Researcher: The surface this nanobody covers, on a TTF-type domain-containing protein from flowering plants, combines a hydrophobic N-terminal stretch with a patch of phenylalanines and leucines edged by basic residues.

The target: MVDILLQKGPKRDKSIRHGPRDKISRRFSATAYSRVLPNGETCDREWLVYSKDLDKIFCFCCKLLRKGLVRGSLANEGFSDWIHLSGRLQQHETSREHVTNMSTWYDLRTRLKNNQTIDKVAQ

The starting binder: QVQLVESGGGLVQAGGSLRLSCAASGRTSSVDLIGWFRQAPGKEREIVGAILNIDDNTYYADSVRGRVTISRDYAQNTVYLQMNSLKPEDTAVYYCAAKVLRLTPSGLLLTNFDYWGQGTQVTVSS

The predicted pose of the binder on its target:
């Protein structure tokens, strides 16, 4: 069951382009899902999910794969300080915990995909 | 800790609908996953479905897929199990359970839920 949720990855409502504005007119924007690489190409932040009910973002893998107490709102209560979003994403993406959890998550999804393929052939 | 209280069980005719509620209290902010389980007489307890806290993504067991919906009222810390097109084989005690996701030292994610409600009886008559 949890393996299926991890395999599916975060559920994103693609109809949401923006969240509500805060007092200084900042908000979540769906552009946060994309990181611009040094060569100008973009890649998806597969780990990022926005909760409309909470008006917060979370790191999917750090939330699900945390070991004991993990610091940072992205792995706990959620992040909504939109003016500092770019800095927080950069700090989080380079943190030891995030890098480890991304690796664990990627390996798990690869094992489940290969196991599912092998099971279909063996059936 | 986390306390879970189910409600909404009862007697219902086949083809009918029923909504179960799971009210959570205590340290609910640490809960990652709320699951619904059931145990029919003489059978092993089985999962019905689950909802993930951070994105409301859901899982449903094949035996109930298409007939049940799990939803959440975040403000009231309550998770619902809506059951439609009920059959006599849906007769069971239904349990709400909560999981705090944690990677074990061996890297195994989880198999058991951490907190359990007392259960609520659902009886589906013909």
């Amino acid at each position: 069951m949890v393996d299926i949720l991890l395999q599916k990855g975060p559920k994103r409502d693609k109809s949401i382009r923006h969240g509500p504005r805060d007092k200084i007119s900042r908000r979540f924007s769906a552009t946060a899902y994309s990181r611009v690489l040094p060569n100008g190409e973009t890649c998806d932040r597969e780990w990022l999910v926005y909760s409309k009910d909470l008006d917060k973002i979370f790191c999917f893998c750090c939330k699900l794969l945390r070991k004991g107490l993990v610091r940072g709102s992205l792995a706990n209560e959620g992040f909504s300080d939109w003016i500092h979003l770019s800095g927080r994403l950069q700090q989080h993406e380079t943190s030891r915990e995030h890098v480890t959890n991304m690796s664990t998550w990627y390996d798990l999804r690869t094992r489940l995909k290969n196991n599912q393929t092998i099971d279909k052939v063996a059936q | 800790q986390v306390q879970l209280v189910e409600s909404g069980g009862g007697l219902v005719q086949a083809g009918g609908s029923l909504r179960l509620s799971c009210a959570a209290s205590g340290r609910t902010s640490s809960v990652d996953l709320i699951g619904w389980f059931r145990q029919a007489p003489g059978k092993e307890r089985e999962i019905v479905g689950a909802i993930l806290n951070i994105d409301d993504n859901t899982y449903y067991a094949d035996s109930v897929r298409g007939r049940v919906t799990i939803s959440r009222d975040y403000a009231q810390n309550t998770v619902y199990l809506q059951m439609n097109s009920l059959k006599p084989e849906d007769t069971a005690v239904y349990y709400c359970a909560a999981k705090v996701l944690r990677l074990t030292p061996s890297g195994l994610l989880l198999t058991n839920f951490d907190y359990w409600g007392q259960g609520t009886q659902v009886t589906v008559s013909s």

Modeller: Every structure and binding change here is a computed prediction, not an observation. Numbering runs sequentially along each chain, without an antibody scheme.

Researcher: Each round modifies the running best, initially the starting binder. In CDR1, binder Leu33 rests against target Met1. Does Leu33 to Ile gain or lose affinity?

Modeller: It loses predicted affinity, and no reliable pose emerges. Branching nearer the backbone may fit poorly beside Met1.

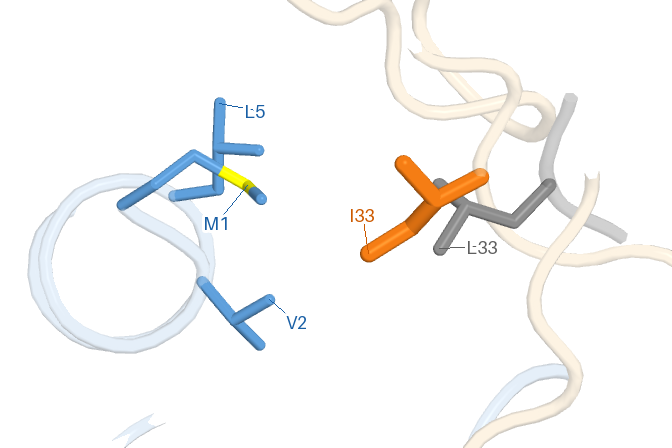
Leu33 to Ile near target Met1, Val2 and Leu5, with the old side chain gray, the new orange and target residues blue. Each close-up shows one of several predicted models, with close polar atoms joined by dashes; only those that persist from model to model count as bonds in the text.

Researcher: Take Leu33 to Trp, Ala50 to Leu, Leu52 to Val and Asp56 to Gly. Binder Leu33 and Ala50 touch target Met1, Leu52 meets target Phe60 and Leu64, and Asp56 lies near target Asp53. Is binding tightened or loosened?

Modeller: Greatly loosened, by the look of the prediction, with no dependable placement. Crowding around Met1 may outweigh any relief of charge repulsion, but the effects are inseparable.

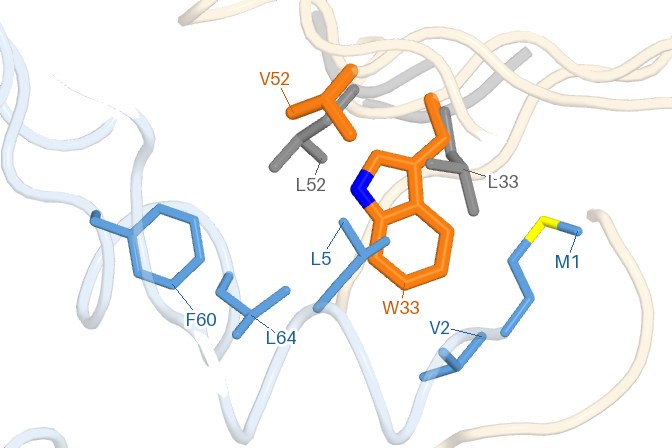
Leu33 to Trp and Leu52 to Val, near target Met1, Phe60 and Leu64.

Researcher: Consider Ser29 to Phe, Leu33 to Ile, Asn53 to Trp and Pro105 to Ser. Only Leu33 has a steady partner, target Met1. Would dropping this variant mean missing a better binder?

Modeller: No, predicted binding declines sharply, and the pose is uncertain. Ile33 hurts alone, so it probably contributes.

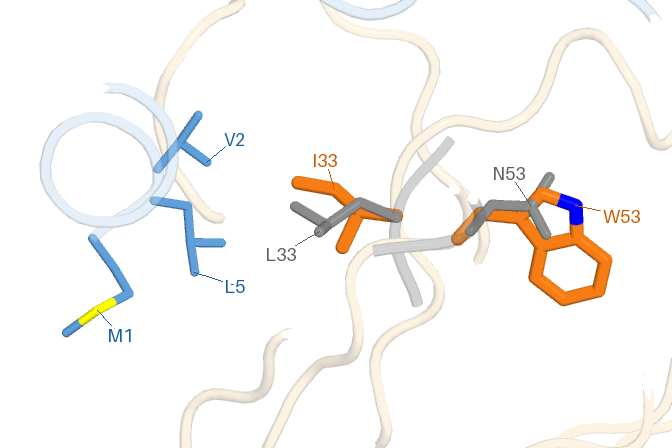
Leu33 to Ile and Asn53 to Trp, with target Met1, Val2 and Leu5.

Researcher: In CDR3, binder Leu103 touches target Lys67 and shares a backbone hydrogen bond with target Arg66. Characterise the outcome of Leu103 to Ile.

Modeller: Essentially unchanged predicted binding. Ile103 lies against target Gly68 and Leu69 instead, while binder Leu52 leaves target Phe60. The trade seems even, and the starting design stays.

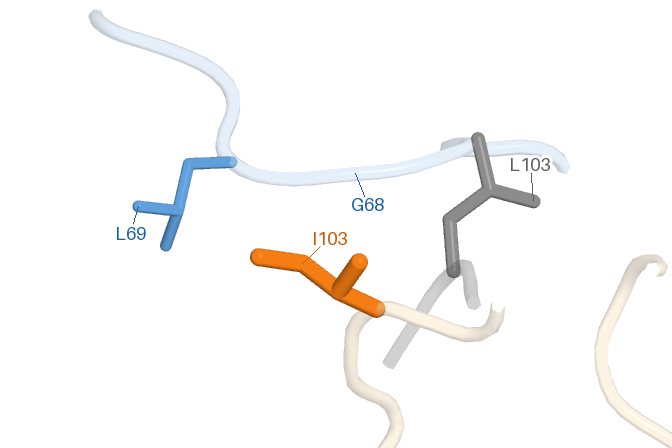
Leu103 to Ile by target Gly68 and Leu69, with the old binder overlaid on the new pose.

Researcher: Binder Pro105, also in CDR3, has no lasting target contact. What affinity change is expected for Pro105 to Gly?

Modeller: An increase, making this the running best. Glycine finds no steady partner either, and some contacts disappear, including binder Asp32's salt bridge to target Arg66. The contacts don't explain the gain; perhaps glycine lets the loop relax.

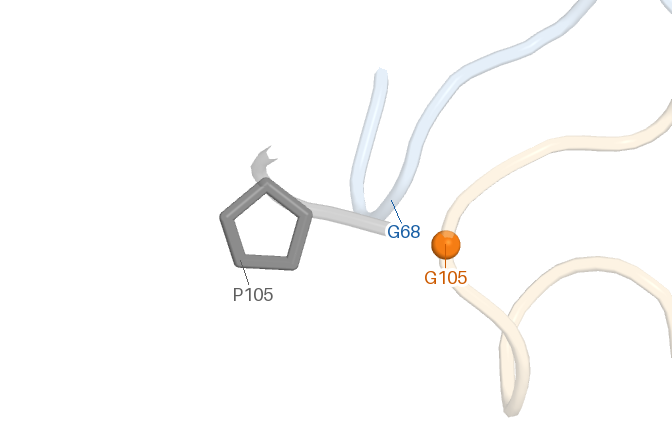
Pro105 to Gly near target Gly68, with the old binder overlaid on the new pose.

Researcher: Take Asp32 to Leu, Tyr59 to Phe, Arg102 to Met and Gly105 to Arg. Asp32 pairs with target Lys63, Tyr59 covers target Met1, Ile4 and Leu5, Arg102 abuts target Arg66, and Gly105 is free. Is affinity gained or lost?

Modeller: Much is lost in the prediction, with no trustworthy pose. Removing the salt bridge and the helpful glycine could both matter.

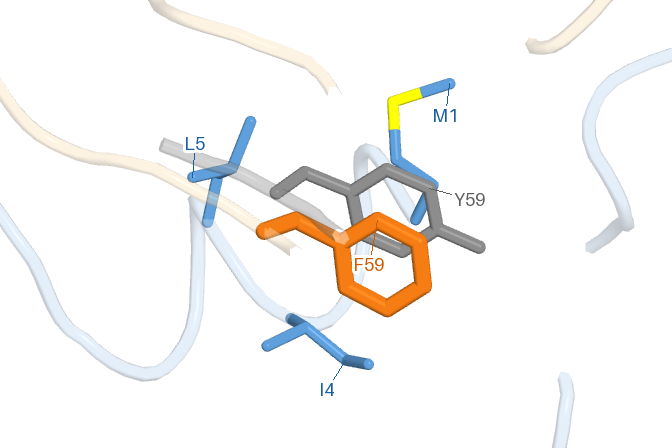
Tyr59 to Phe beside target Met1, Ile4 and Leu5.

Researcher: Consider Asp32 to Asn, Thr104 to Tyr, Gly107 to Tyr and Phe113 to Leu. Asp32 bridges to target Lys63, Thr104 and Gly107 graze target Gly68 and Arg66 respectively, and Phe113 meets target Met1. Tighter or looser?

Modeller: Far looser, as modelled, and the binder cannot be placed reliably. Two bulky rings may crowd the target loop, though no substitution is isolated.

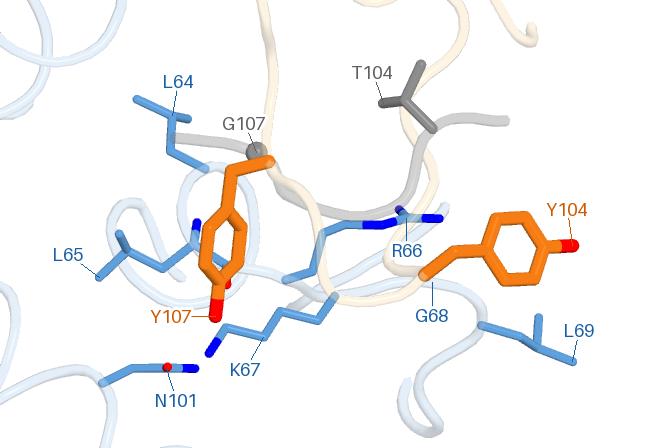
Gly107 to Tyr and Thr104 to Tyr, overlaid on the earlier pose near target Arg66, Lys67 and Gly68.

Researcher: In CDR2, binder Ile54 sits against target Val49, Phe58 and Lys63. Would skipping Ile54 to Thr forfeit a better binder?

Modeller: No, computed binding falls steeply, leaving no convincing pose. Smaller, polar threonine probably covers this largely hydrophobic patch less well.

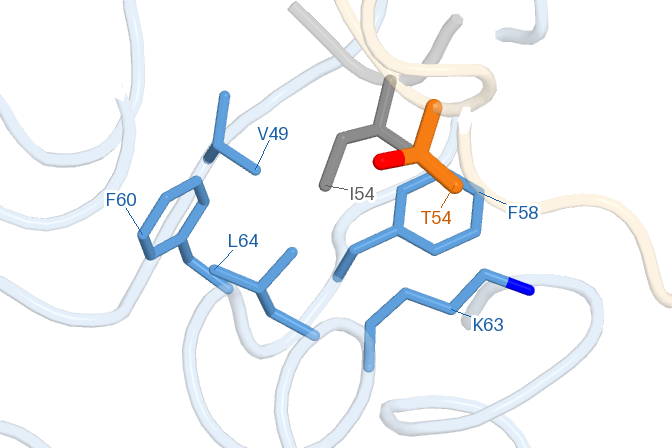
Ile54 to Thr among target Val49, Phe58 and Lys63.

Researcher: Characterise Asp32 to Leu alone, replacing the CDR1 partner of target Lys63.

Modeller: Severely impaired predicted binding, with the pose unresolved. Leucine's side chain offers neither charge nor hydrogen bonds, which likely suits this basic edge poorly.

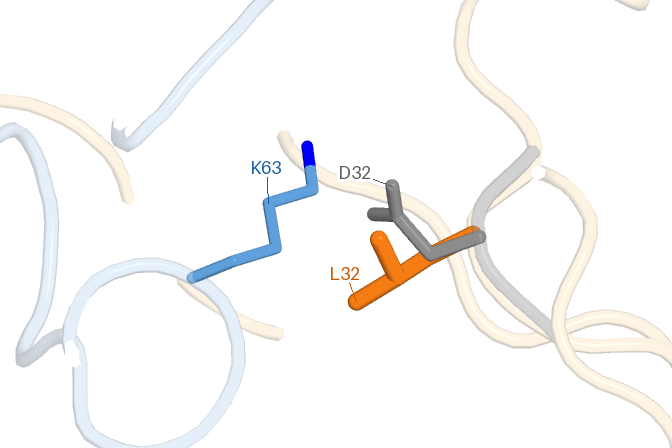
Asp32 to Leu, overlaid on the earlier pose beside target Lys63.

Researcher: Binder Arg102 in CDR3 lies against the like-charged target Arg66. What change is expected from Arg102 to Asn?

Modeller: None to speak of, so Arg102 stays. Asn102 just brushes target Arg66, Lys67 and Gly68. Binder Asp32 regains its bridge to Arg66, and Ile54 and Leu101 reach target Phe60 and Leu64 respectively. These gains may merely offset the arginine's lost packing.

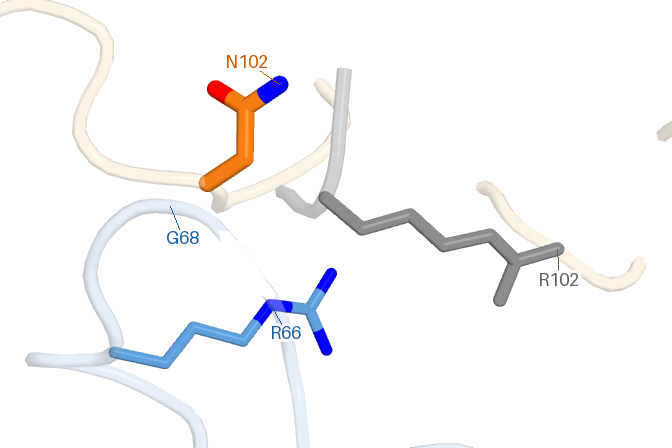
Arg102 to Asn near target Arg66 and Gly68.

Researcher: Binder Phe113 in CDR3 leans on target Met1. Does Phe113 to Tyr gain or lose affinity?

Modeller: It is predicted to lose a great deal. Tyrosine still touches Met1, so contacts alone don't explain it; burying the hydroxyl may be costly.

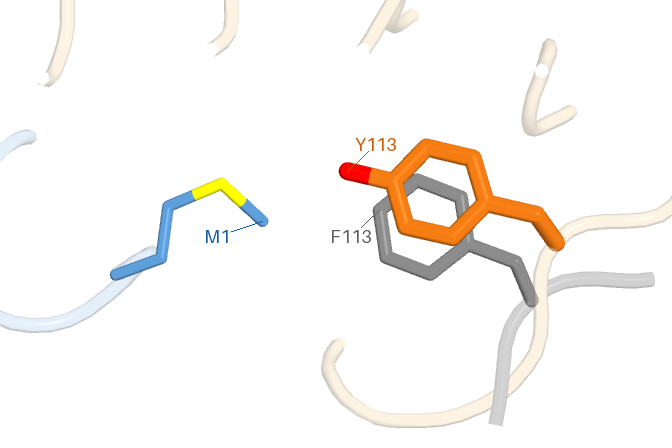
Phe113 to Tyr beside target Met1.

Researcher: Binder Tyr59 in CDR2 spans target Met1, Ile4 and Leu5. Does Tyr59 to Trp tighten or loosen binding?

Modeller: It loosens it, going by the prediction. Tryptophan keeps Met1 and Ile4 but misses Leu5. The larger ring apparently fits less well, even though binder Ile54 gains target Phe60 and binder Leu108 gains target Val2.

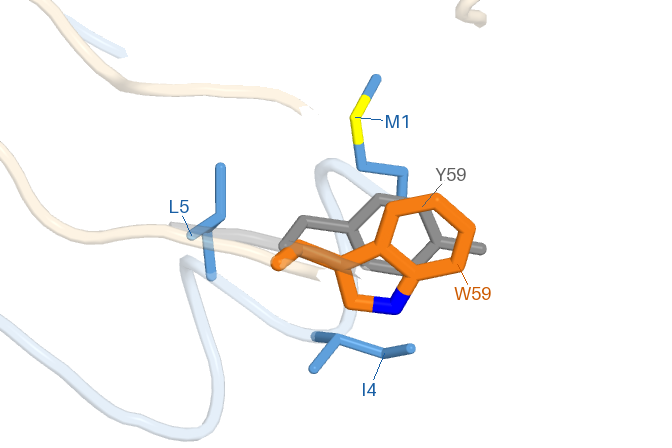
Tyr59 to Trp with target Met1, Ile4 and Leu5.

Researcher: Take Asp32 to Glu, Asn57 to Arg, Tyr59 to Ser and Leu110 to Tyr. Asp32 pairs with target Lys63, while Tyr59 and Leu110 cover the target's N-terminal stretch. Asn57 touches target Leu5 and Lys11 and hydrogen-bonds to target Lys8 and Gly9. Would omitting this variant cost me a better binder?

Modeller: No, modelled binding is far weaker, without a credible pose. Losing the tyrosine ring and the asparagine's hydrogen bonds are plausible causes.

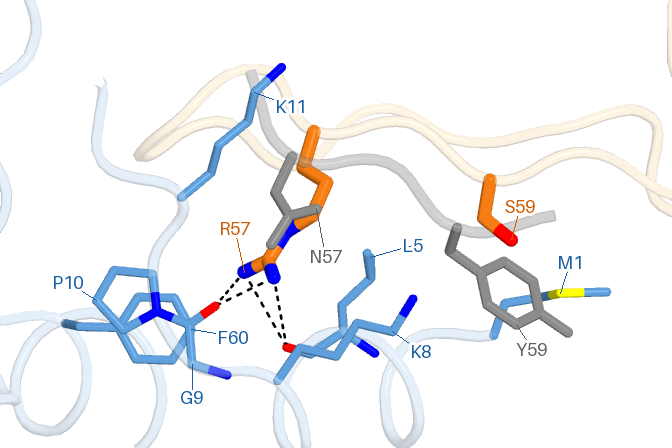
Asn57 to Arg and Tyr59 to Ser, near target Met1, Leu5, Lys8 and Lys11.

Researcher: Characterise Ser29 to Leu, Ile54 to Leu, Asp55 to Leu and Lys99 to Ser together. Ile54 contacts target Val49, Phe58 and Lys63, and Asp55 touches target Lys11 and hydrogen-bonds to its backbone. The others lack steady partners.

Modeller: Improved predicted binding, so this becomes the running best. The pose shifts. Binder Leu54 meets the target's Leu54, Phe58, Lys63 and Glu77, and binder Leu55 covers target Phe58, Phe60, Lys63 and Leu64. Binder Asp32 switches from target Lys63 to Arg66, and binder Asn57 releases target Leu5 and Lys8. The new Leu29 and Ser99 make no steady contact. Fuller hydrophobic coverage is the likely reason, though no single substitution can take the credit.

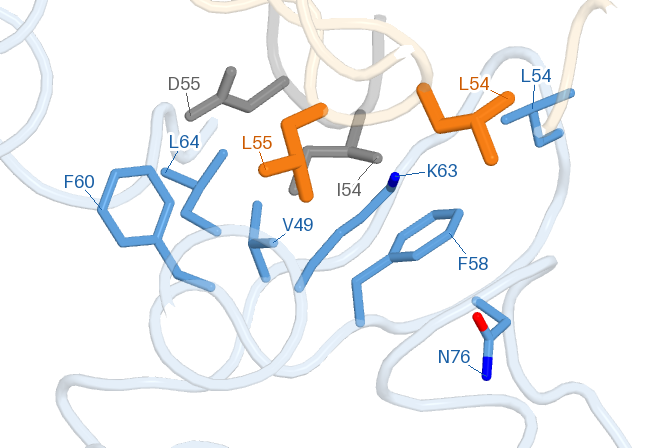
Ile54 to Leu and Asp55 to Leu, with target Phe58, Phe60, Lys63 and Leu64.

Researcher: Consider binder Asp32 to Asn, Leu54 to Thr, Gly105 to Asn and Leu108 to Val. Asp32 bridges to target Arg66, Leu54 sits on the patch around target Phe58, and the others have no steady contact. What affinity change is expected?

Modeller: A decrease. Asn32 hydrogen-bonds to target Lys63's backbone and Asn105 to target Lys67, while Thr54 loses target Glu77 and Val108 stays free. The new bonds may not repay the lost salt bridge and hydrophobic bulk.

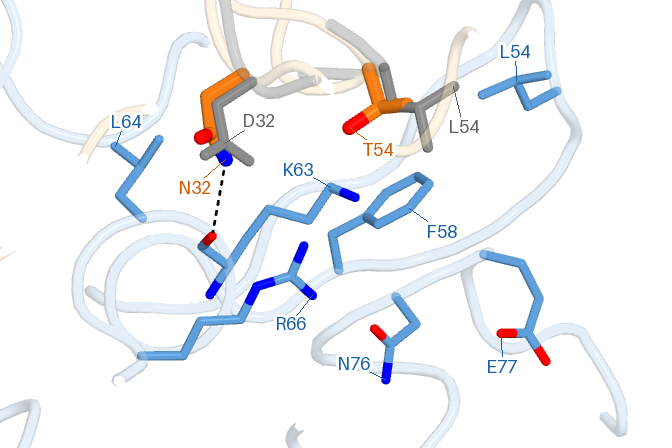
Binder Leu54 to Thr and Asp32 to Asn, near target Phe58, Lys63, Arg66 and Glu77.

Researcher: Which design is best overall?

Modeller: The one carrying Pro105 to Gly plus Ser29 to Leu, Ile54 to Leu, Asp55 to Leu and Lys99 to Ser. It is predicted to bind far better than the start, with a confidently modelled interface.

Its sequence: QVQLVESGGGLVQAGGSLRLSCAASGRTLSVDLIGWFRQAPGKEREIVGAILNLLDNTYYADSVRGRVTISRDYAQNTVYLQMNSLKPEDTAVYYCAASVLRLTGSGLLLTNFDYWGQGTQVTVSS

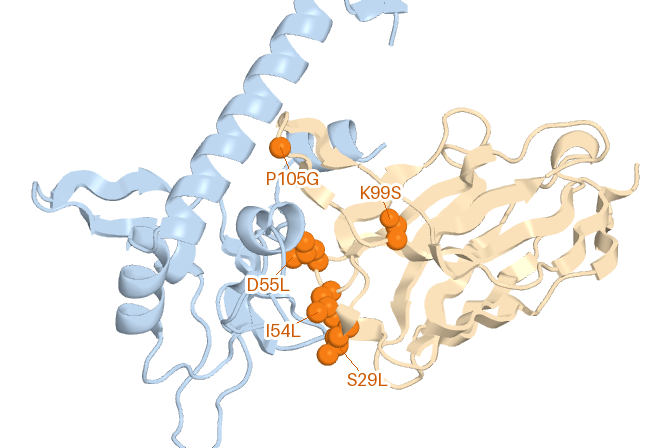
The whole final complex, target pale blue and binder pale orange, with side chains that differ from the start as orange spheres.

Researcher: What does this target want from a binder?

Modeller: The predictions favor hydrophobic coverage of two areas. Binder leucines at 52, 54 and 55 cover the patch formed by target Phe58, Phe60 and Leu64, while binder Leu33, Ile47, Tyr59 and Phe113 surround target Met1. They also favor aspartate at binder position 32, facing target Lys63 or Arg66, and glycine at binder position 105. Binder positions 102 and 103 tolerate asparagine and isoleucine respectively.

They argue against threonine at binder position 54, leucine at 32, and reshaping the side chains around target Met1, where even conservative substitutions at 33, 59 and 113 weaken predicted binding.